# Designing a minibinder for a Pseudomonas tail fiber assembly protein

Our target is a tail fiber assembly protein from Pseudomonas, or possibly one domain of it.

The target sequence: MTMFYSPSAGGFYDDSFKPDDAIELDDEEYAGLVAGQRGNGFIVKDGVVVVAEPQEAPARTPGQICAENALKRDELLDVARLRIAPLKDSVELGLSTDEDVAALTAWRQYRVAVNRVDLSLDPPVWPPRPE

Our starting point, an 81-residue minibinder: SRRLKLHAFLGPEDRVALFVEEDGEIRAVRLRDLSPRQRRRVERVVGFRPSPDDDPFLTHPAAYERLRAAGWPHFAFAVDD

Predicted complex (target, then binder):
């Protein structure tokens, strides 16, 4: 497997998708960079791709924090919607068990709580998922 | 046979965010929705076995642009369809 680093794109590419500025990495170079970089960035120094020093780490703005949290909130609302729909049907059709009614109540409470989470916090306080 | 362009971003706790690019369109995919061969390709590219846990932030369709803008470690590579 031959991998390349592109300084302009800021990422690793295989041969199929490498940009014109891609720097070829041998397997050991690549493995070392990836193992050292789970959470850090990369730079090119004297034509060699190296792990960035901590000052090169990405910073998250308050706006990015809110936006990331809004994505999570929307996904949790979607999960709740999918869980609630069949439980609601079972209750409305008179086919529900006591467990179905309890689960419906718990998921509805969860959905209300998720919608009210303060998205400006890092991390937000997410309500626990129902069983 | 078809080759897909897969994007991967490394997240915390051995998680990866995955997206397929076709004709300039980006869509999120889950690790569990990949074939065993495709998952092995991902493992070889990122150098570890990603956590199978779904994180809604990492699998949401709109997350690609946010992860690119945030500068998370990024990979782009071919997988077999």
């Amino acid at each position: 497997m031959t991998m390349f680093y592109s300084p302009s794109a800021g990422g690793f590419y295989d041969d199929s998708f490498k940009p014109d500025d891609a720097i070829e990495l041998d397997d050991e170079e690549y493995a070392g960079l990836v193992a050292g970089q789970r959470g850090n960035g990369f730079i090119v120094k004297d034509g060699v791709v190296v792990v960035a020093e901590p000052q090169e780490a990405p910073a998250r703005t308050p706006g990015q924090i809110c936006a990331e949290n809004a994505l999570k909130r929307d996904e949790l609302l979607d999960v709740a919607r999918l869980r609630i729909a069949p439980l609601k049907d079972s209750v409305e059709l008179g086919l529900s068990t006591d467990e179905d009614v309890a689960a419906l109540t718990a998921w509805r409470q969860y959905r209300v709580a998720v919608n009210r989470v303060d998205l400006s916090l890092d991390p937000p306080v997410w309500p626990p998922r129902p069983e | 046979s078809r080759r897909l362009k897969l994007h991967a971003f490394l997240g915390p706790e051995d998680r990866v965010a995955l997206f397929v690019e076709e004709d300039g369109e980006i869509r999120a995919v889950r690790l569990r929705d990949l074939s065993p061969r495709q998952r092995r390709r991902v493992e070889r590219v990122v150098g570890f076995r990603p956590s199978p846990d779904d994180d809604p932030f990492l699998t949401h369709p709109a997350a690609y642009e946010r992860l690119r803008a945030a500068g998370w470690p990024h990979f782009a590579f071919a997988v077999d369809d």

The site has two main parts. One is a strand bearing the target's F12 and Y13, with D14 and F17 in the following loop. The other is a helix presenting greasy L71 among acidic E68, D74, E75 and D78. Every structure and outcome here is a computer prediction, not a measurement. We compare each variant with the parent, the best design so far.

## 1. A69S

We begin in the binder's second helix, where A69 has no steady contact with the target. With A69S, predicted binding is essentially unchanged. Serine finds no partner either, and we keep the parent.

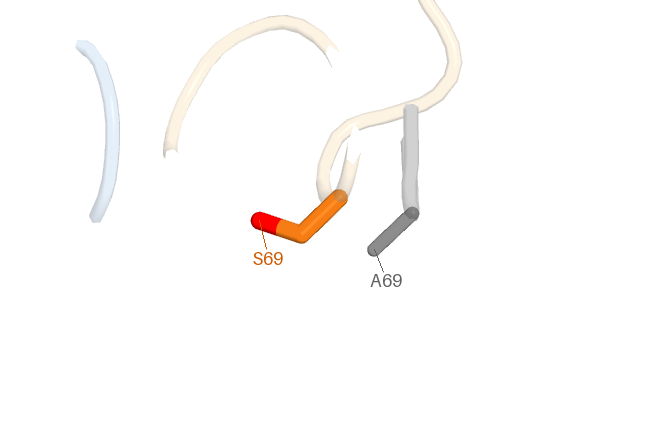
A69S, with no target residue near enough to draw; close-ups show old side chains in gray, new in orange and target residues in blue. These views use one predicted model apiece and draw its polar contacts as dashes; only those that persist from model to model count as bonds in the text.

## 2. R44K and F75I

R44, in the binder's first helix, grazes target M1. F75, in its fourth strand, lies against target F12, Y30 and V34. The variant is predicted to bind better and becomes the parent.

K44 settles against M1, I75 keeps only F12, and binder P73 picks up target R38. Isoleucine suits strands, which may offset its smaller reach, but we cannot separate the swaps.

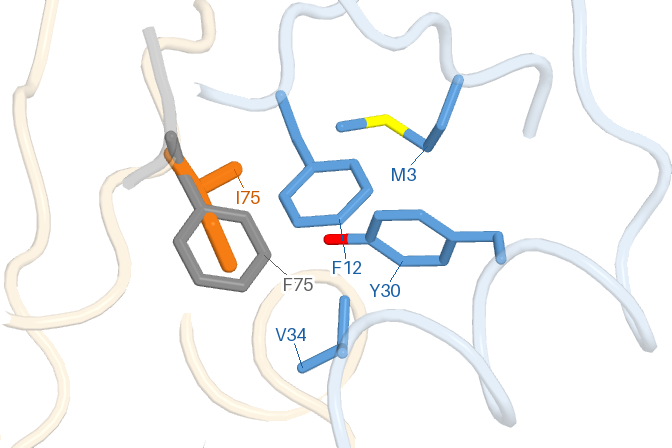
F75I beside target F12, Y30 and V34.

## 3. A63R and F77L

The binder's A63, in the second helix, brushes target L71, while its fourth-strand F77 rests on target D14. Together, these swaps are predicted to weaken binding, so we drop them.

R63 reaches target L71 and D74 and forms a salt bridge with D78, but L77 only skims target D14 and F17. Losing the ring's packing may outweigh the new charge pair.

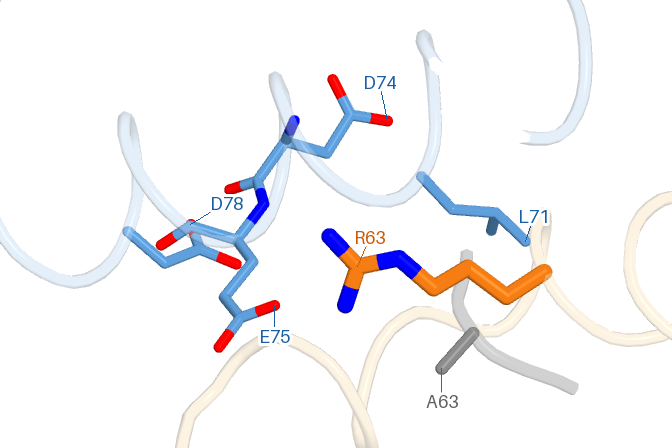
A63R near target L71, D74 and D78.

## 4. P73L

P73, in the binder's fourth strand, touches target Q37 and R38. Leucine here is predicted to strengthen binding, and we carry it forward.

L73 nestles against target F12 and F42, and binder A70 now meets target A67 and E68. Leucine probably covers that aromatic patch better than proline can.

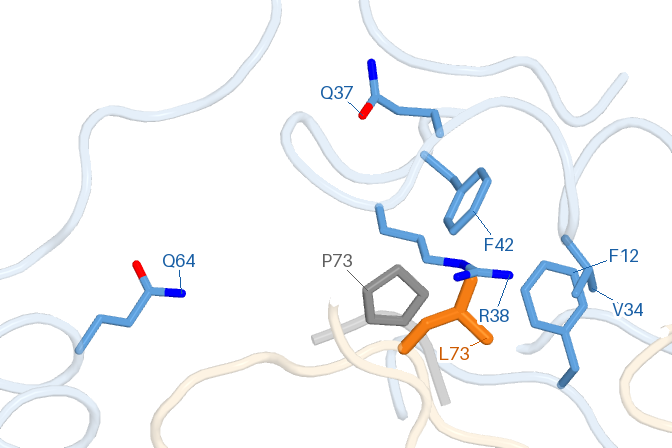
P73L among target F12, Q37, R38 and F42.

## 5. R41F and L73N

Binder R41, in the first helix, makes a salt bridge with target D14, and L73 covers target F12 and F42. This variant is predicted to bind far worse. The parent stays.

F41 trades the bridge for contact with target M1. N73 keeps F42 and hydrogen bonds to target Q37's backbone, but leaves F12. Either the lost charge or the lost hydrophobic cover could be responsible.

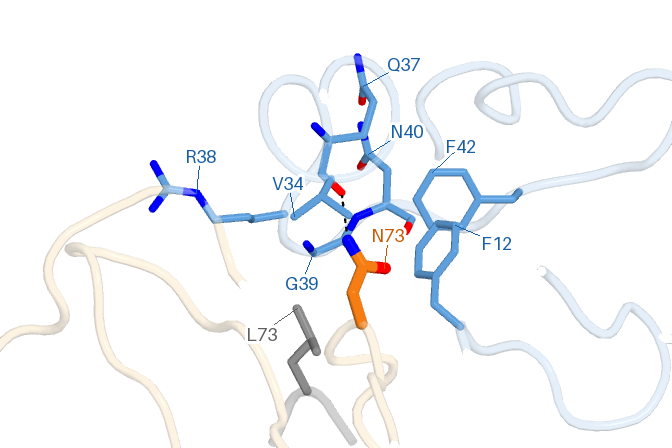
L73N beside target F12, Q37 and F42.

## 6. H74F

The binder's H74 pairs with target F12 through their backbones. H74F makes no appreciable difference to predicted binding, and we leave it behind.

Phenylalanine preserves the pairing and adds contact with target G11 and Y13. The backbone seems to matter more here than the choice of ring.

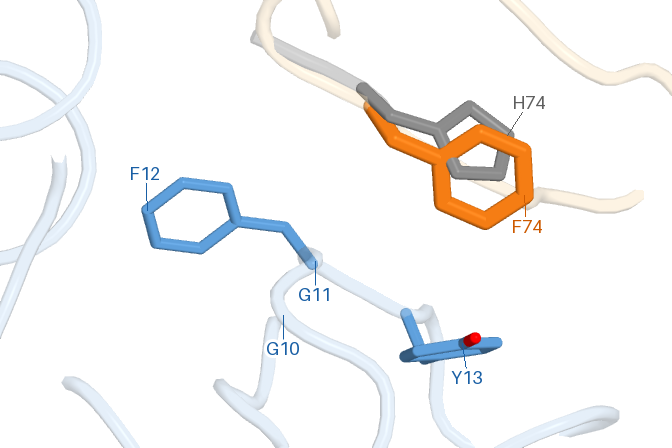
H74F alongside target G11, F12 and Y13.

## 7. K5Y

In the binder's first strand, K5 leans on target F17. The tyrosine variant is predicted to bind better, giving us a new parent.

Y5 covers target S16 as well as F17. Binder H7 takes over from A78 against F17, and H74 hydrogen bonds to target Y13. Broader coverage of this loop may explain the gain.

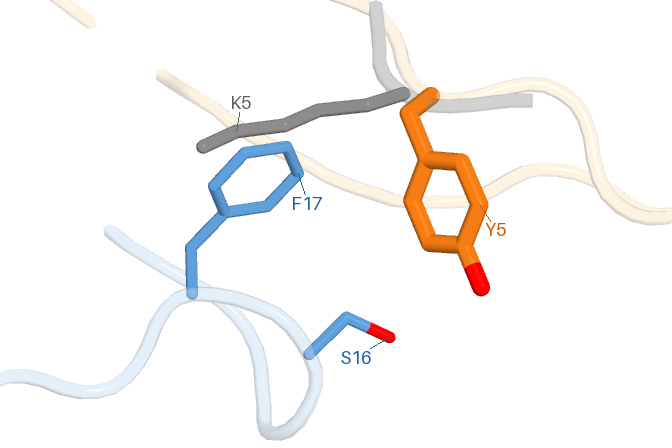
K5Y next to target S16 and F17.

## 8. K44R and R66L

In this parent, K44 has no steady partner. Binder R66, in the second helix, touches target L71 and forms a salt bridge with D74, despite the like charge of target R73 nearby. The pair is predicted to weaken binding sharply, and we discard it.

R44 scarcely reaches target M1. L66 touches target A67 and L71, while binder L67 and W72 lose L71. The missing salt bridge is a likely cause, though two residues change.

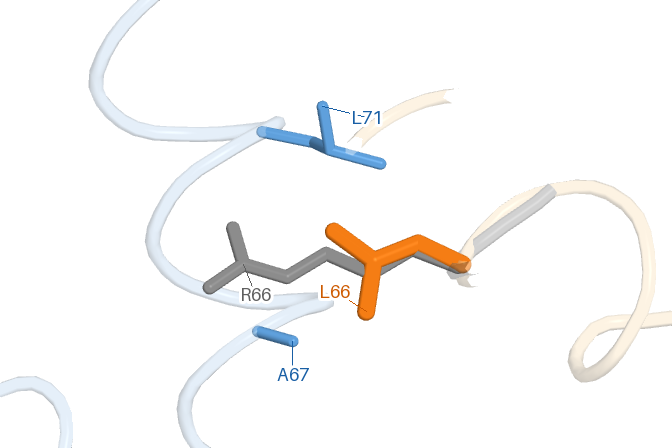
R66L near target A67 and L71, with the old binder overlaid on the new pose.

## 9. R15H and A69K

R15, in the binder's second strand, forms a salt bridge with target E75, and A69 grazes target Q64 and A67. Much worse binding is predicted, so neither swap stays.

Neither new side chain holds a contact, and binder F57 and L67 slip off target L71. Histidine is shorter and mostly neutral, making the broken bridge a plausible culprit.

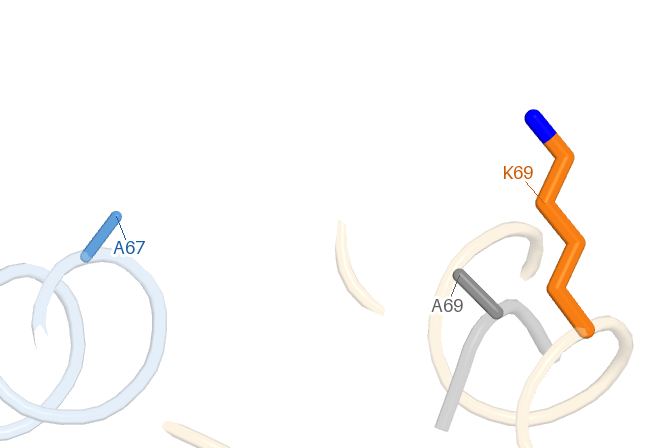
A69K near target A67.

## 10. R41W and A70V

Binder R41 now rests on target M1, and second-helix A70 sits against target A67 and E68. These larger hydrophobic residues are predicted to bind worse. We keep the parent.

W41 still touches M1, and V70 adds target L71 as binder W72 loses it. Valine may crowd the helix, or the loss of arginine's charge may hurt.

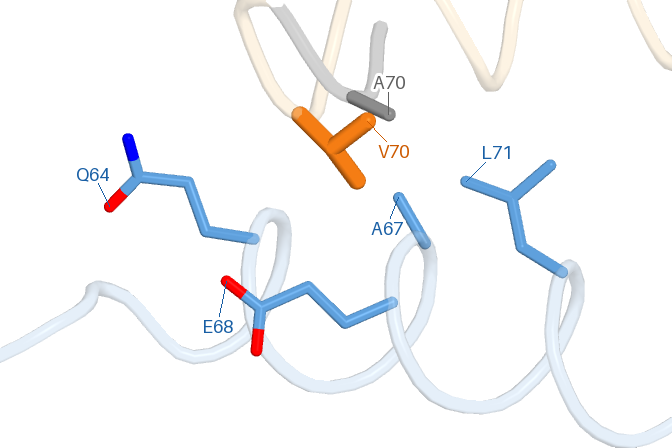
A70V against target A67, E68 and L71.

## 11. R66M and A78V

We return to binder R66, bridged to target D74, along with fourth-strand A78, whose backbone hydrogen bonds to target D14. The variant is predicted to bind far worse and is set aside.

V78 keeps its hydrogen bond. M66 lies on target E68 and L71 without a salt bridge, and binder R15 loses target E75. Again, greasy contact seems a poor substitute for charge, although valine may contribute.

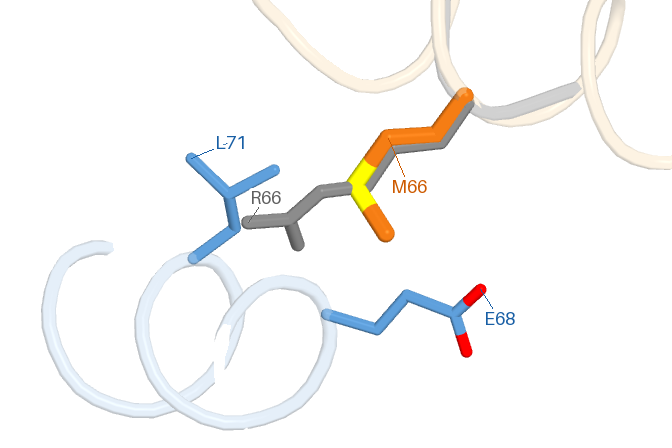
R66M beside target E68 and L71, with the old binder superimposed on the new pose.

## 12. L73I

Binder L73 currently touches target F12, Q37 and F42. Simply moving its branch point, with L73I, is predicted to weaken binding, so leucine stays.

I73 keeps both rings but loses Q37, and binder H7, W72 and H74 each give up contact. Shape apparently matters as well as hydrophobicity.

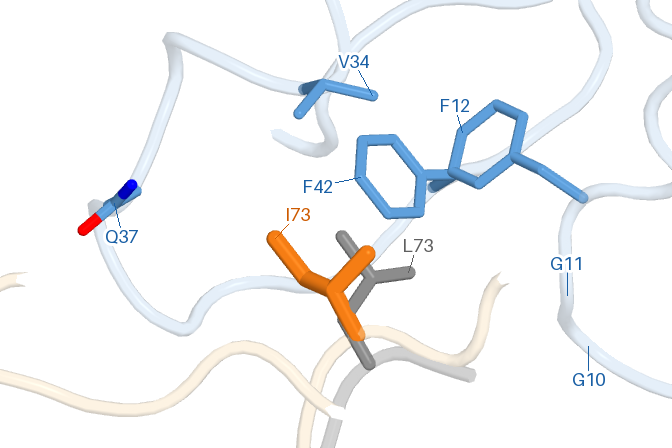
L73I among target F12, Q37 and F42.

## 13. Y5K and A63K

Binder Y5 covers target S16 and F17, while A63 has no steady contact. Lysine at both positions is predicted to strengthen binding, and this becomes the parent.

K5 keeps F17, binder A78 regains it, and R66 hydrogen bonds to the backbone of target A70. K63 has no lasting partner, so its contacts offer no explanation. Yet only A63K separates this design from variant 4, which points to a benefit, perhaps attraction to the acidic helix.

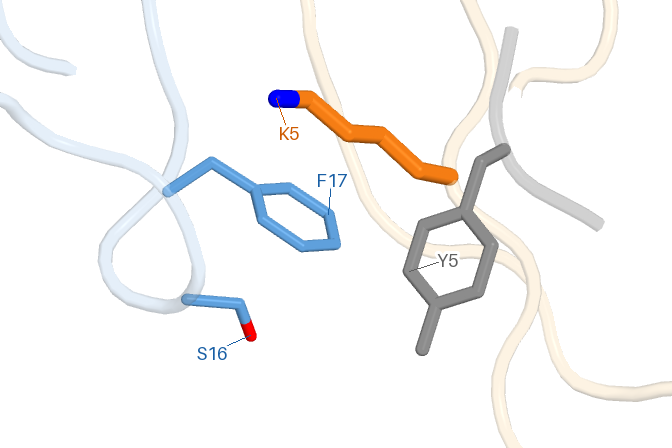
Y5K next to target S16 and F17.

## 14. K44R and R66L

We meet this pair on a different parent. Binder K44 rests on target M1, and R66 holds target D74 and the backbone of target A70. Once more, the prediction is much worse binding, and we reject it.

R44 only brushes M1, and L66 touches just target L71. Leucine can supply neither of arginine's polar bonds, which probably contributes.

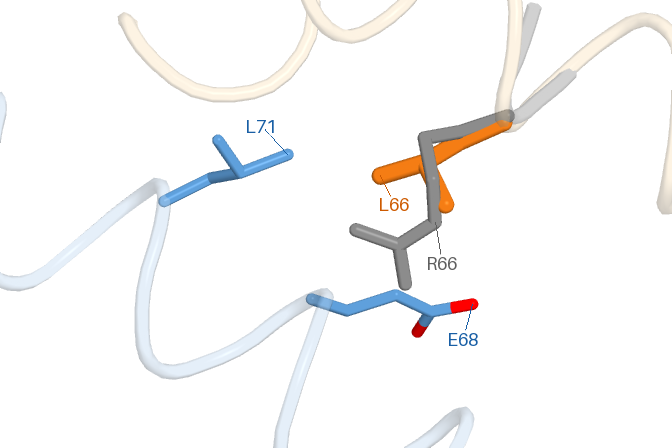
R66L near target E68 and L71, with the old binder placed over the new pose.

## 15. L73P and I75F

Binder L73 touches target F12, Q37 and F42, and I75 shares F12. Restoring both starting residues is predicted to weaken binding greatly, so the parent stands.

F75 regains target Y30 and V34, but P73 merely skims target Q37 and G39. Binder R15 also loses its salt bridge. Leaving the aromatic patch likely costs more than phenylalanine recovers.

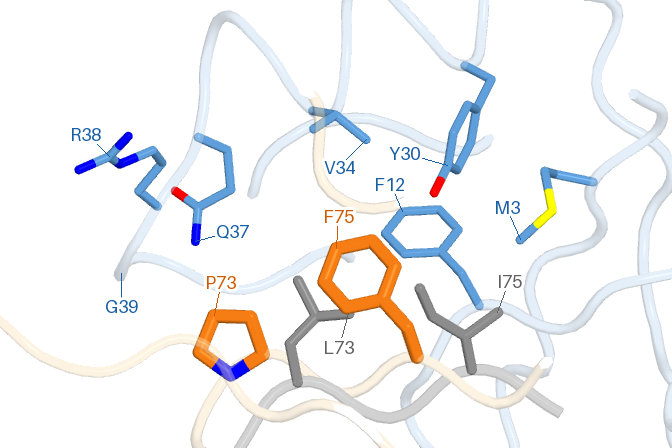
I75F and L73P near target F12, Y30, V34 and Q37.

## 16. F57K and R66K

F57, in a binder loop, spans target L71, D74, E75 and D78, while R66 holds target D74 and A70. This variant is predicted to bind worse and is not kept.

K57 touches only E75 and D78. K66 keeps the salt bridge, and binder K63 also pairs with D74, but the bond to target A70 disappears. Charge alone apparently cannot replace the ring's packing, arginine's hydrogen bonding, or both.

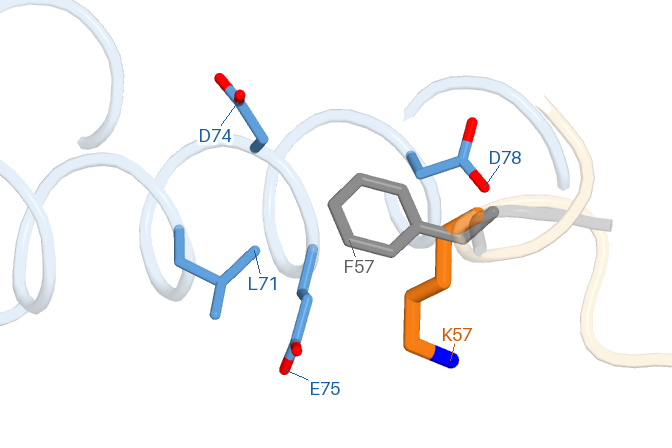
F57K along target L71, D74, E75 and D78.

## What this target wants

The best design is variant 13, carrying R44K, A63K, P73L and F75I. It is predicted to bind far better than the start, with a confidently modelled interface.

Its sequence: SRRLKLHAFLGPEDRVALFVEEDGEIRAVRLRDLSPRQRRRVEKVVGFRPSPDDDPFLTHPAKYERLRAAGWLHIAFAVDD

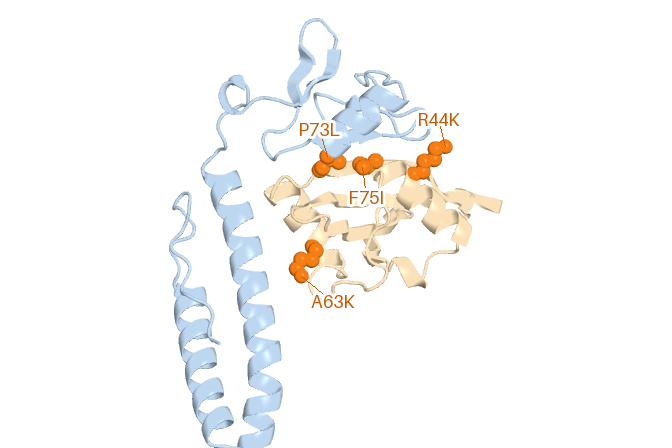
The final complex, with the target pale blue, the binder pale orange and side chains changed from the start as orange spheres.

The predictions favor a binder strand whose backbone, at positions 74, 76 and 78, pairs with target F12 and D14. On that strand, they prefer leucine at 73, against target F12 and F42, with I75 and F77 nearby. Binder position 5 covers target F17 with either lysine or tyrosine.

Along the target's acidic helix, they favor binder R66 facing D74, R15 facing E75, and lysine at 63, while binder F57, L67 and W72 cover L71. Binder R41 and K44 meet target D14 and M1.

They discourage proline, isoleucine or asparagine at binder position 73, and giving up the arginines at 15, 41 or 66, although those arginines are only ever changed alongside another residue. Extra contacts do not by themselves improve predicted binding: this target seems to want a well-fitted hydrophobic patch with its charge pairs intact.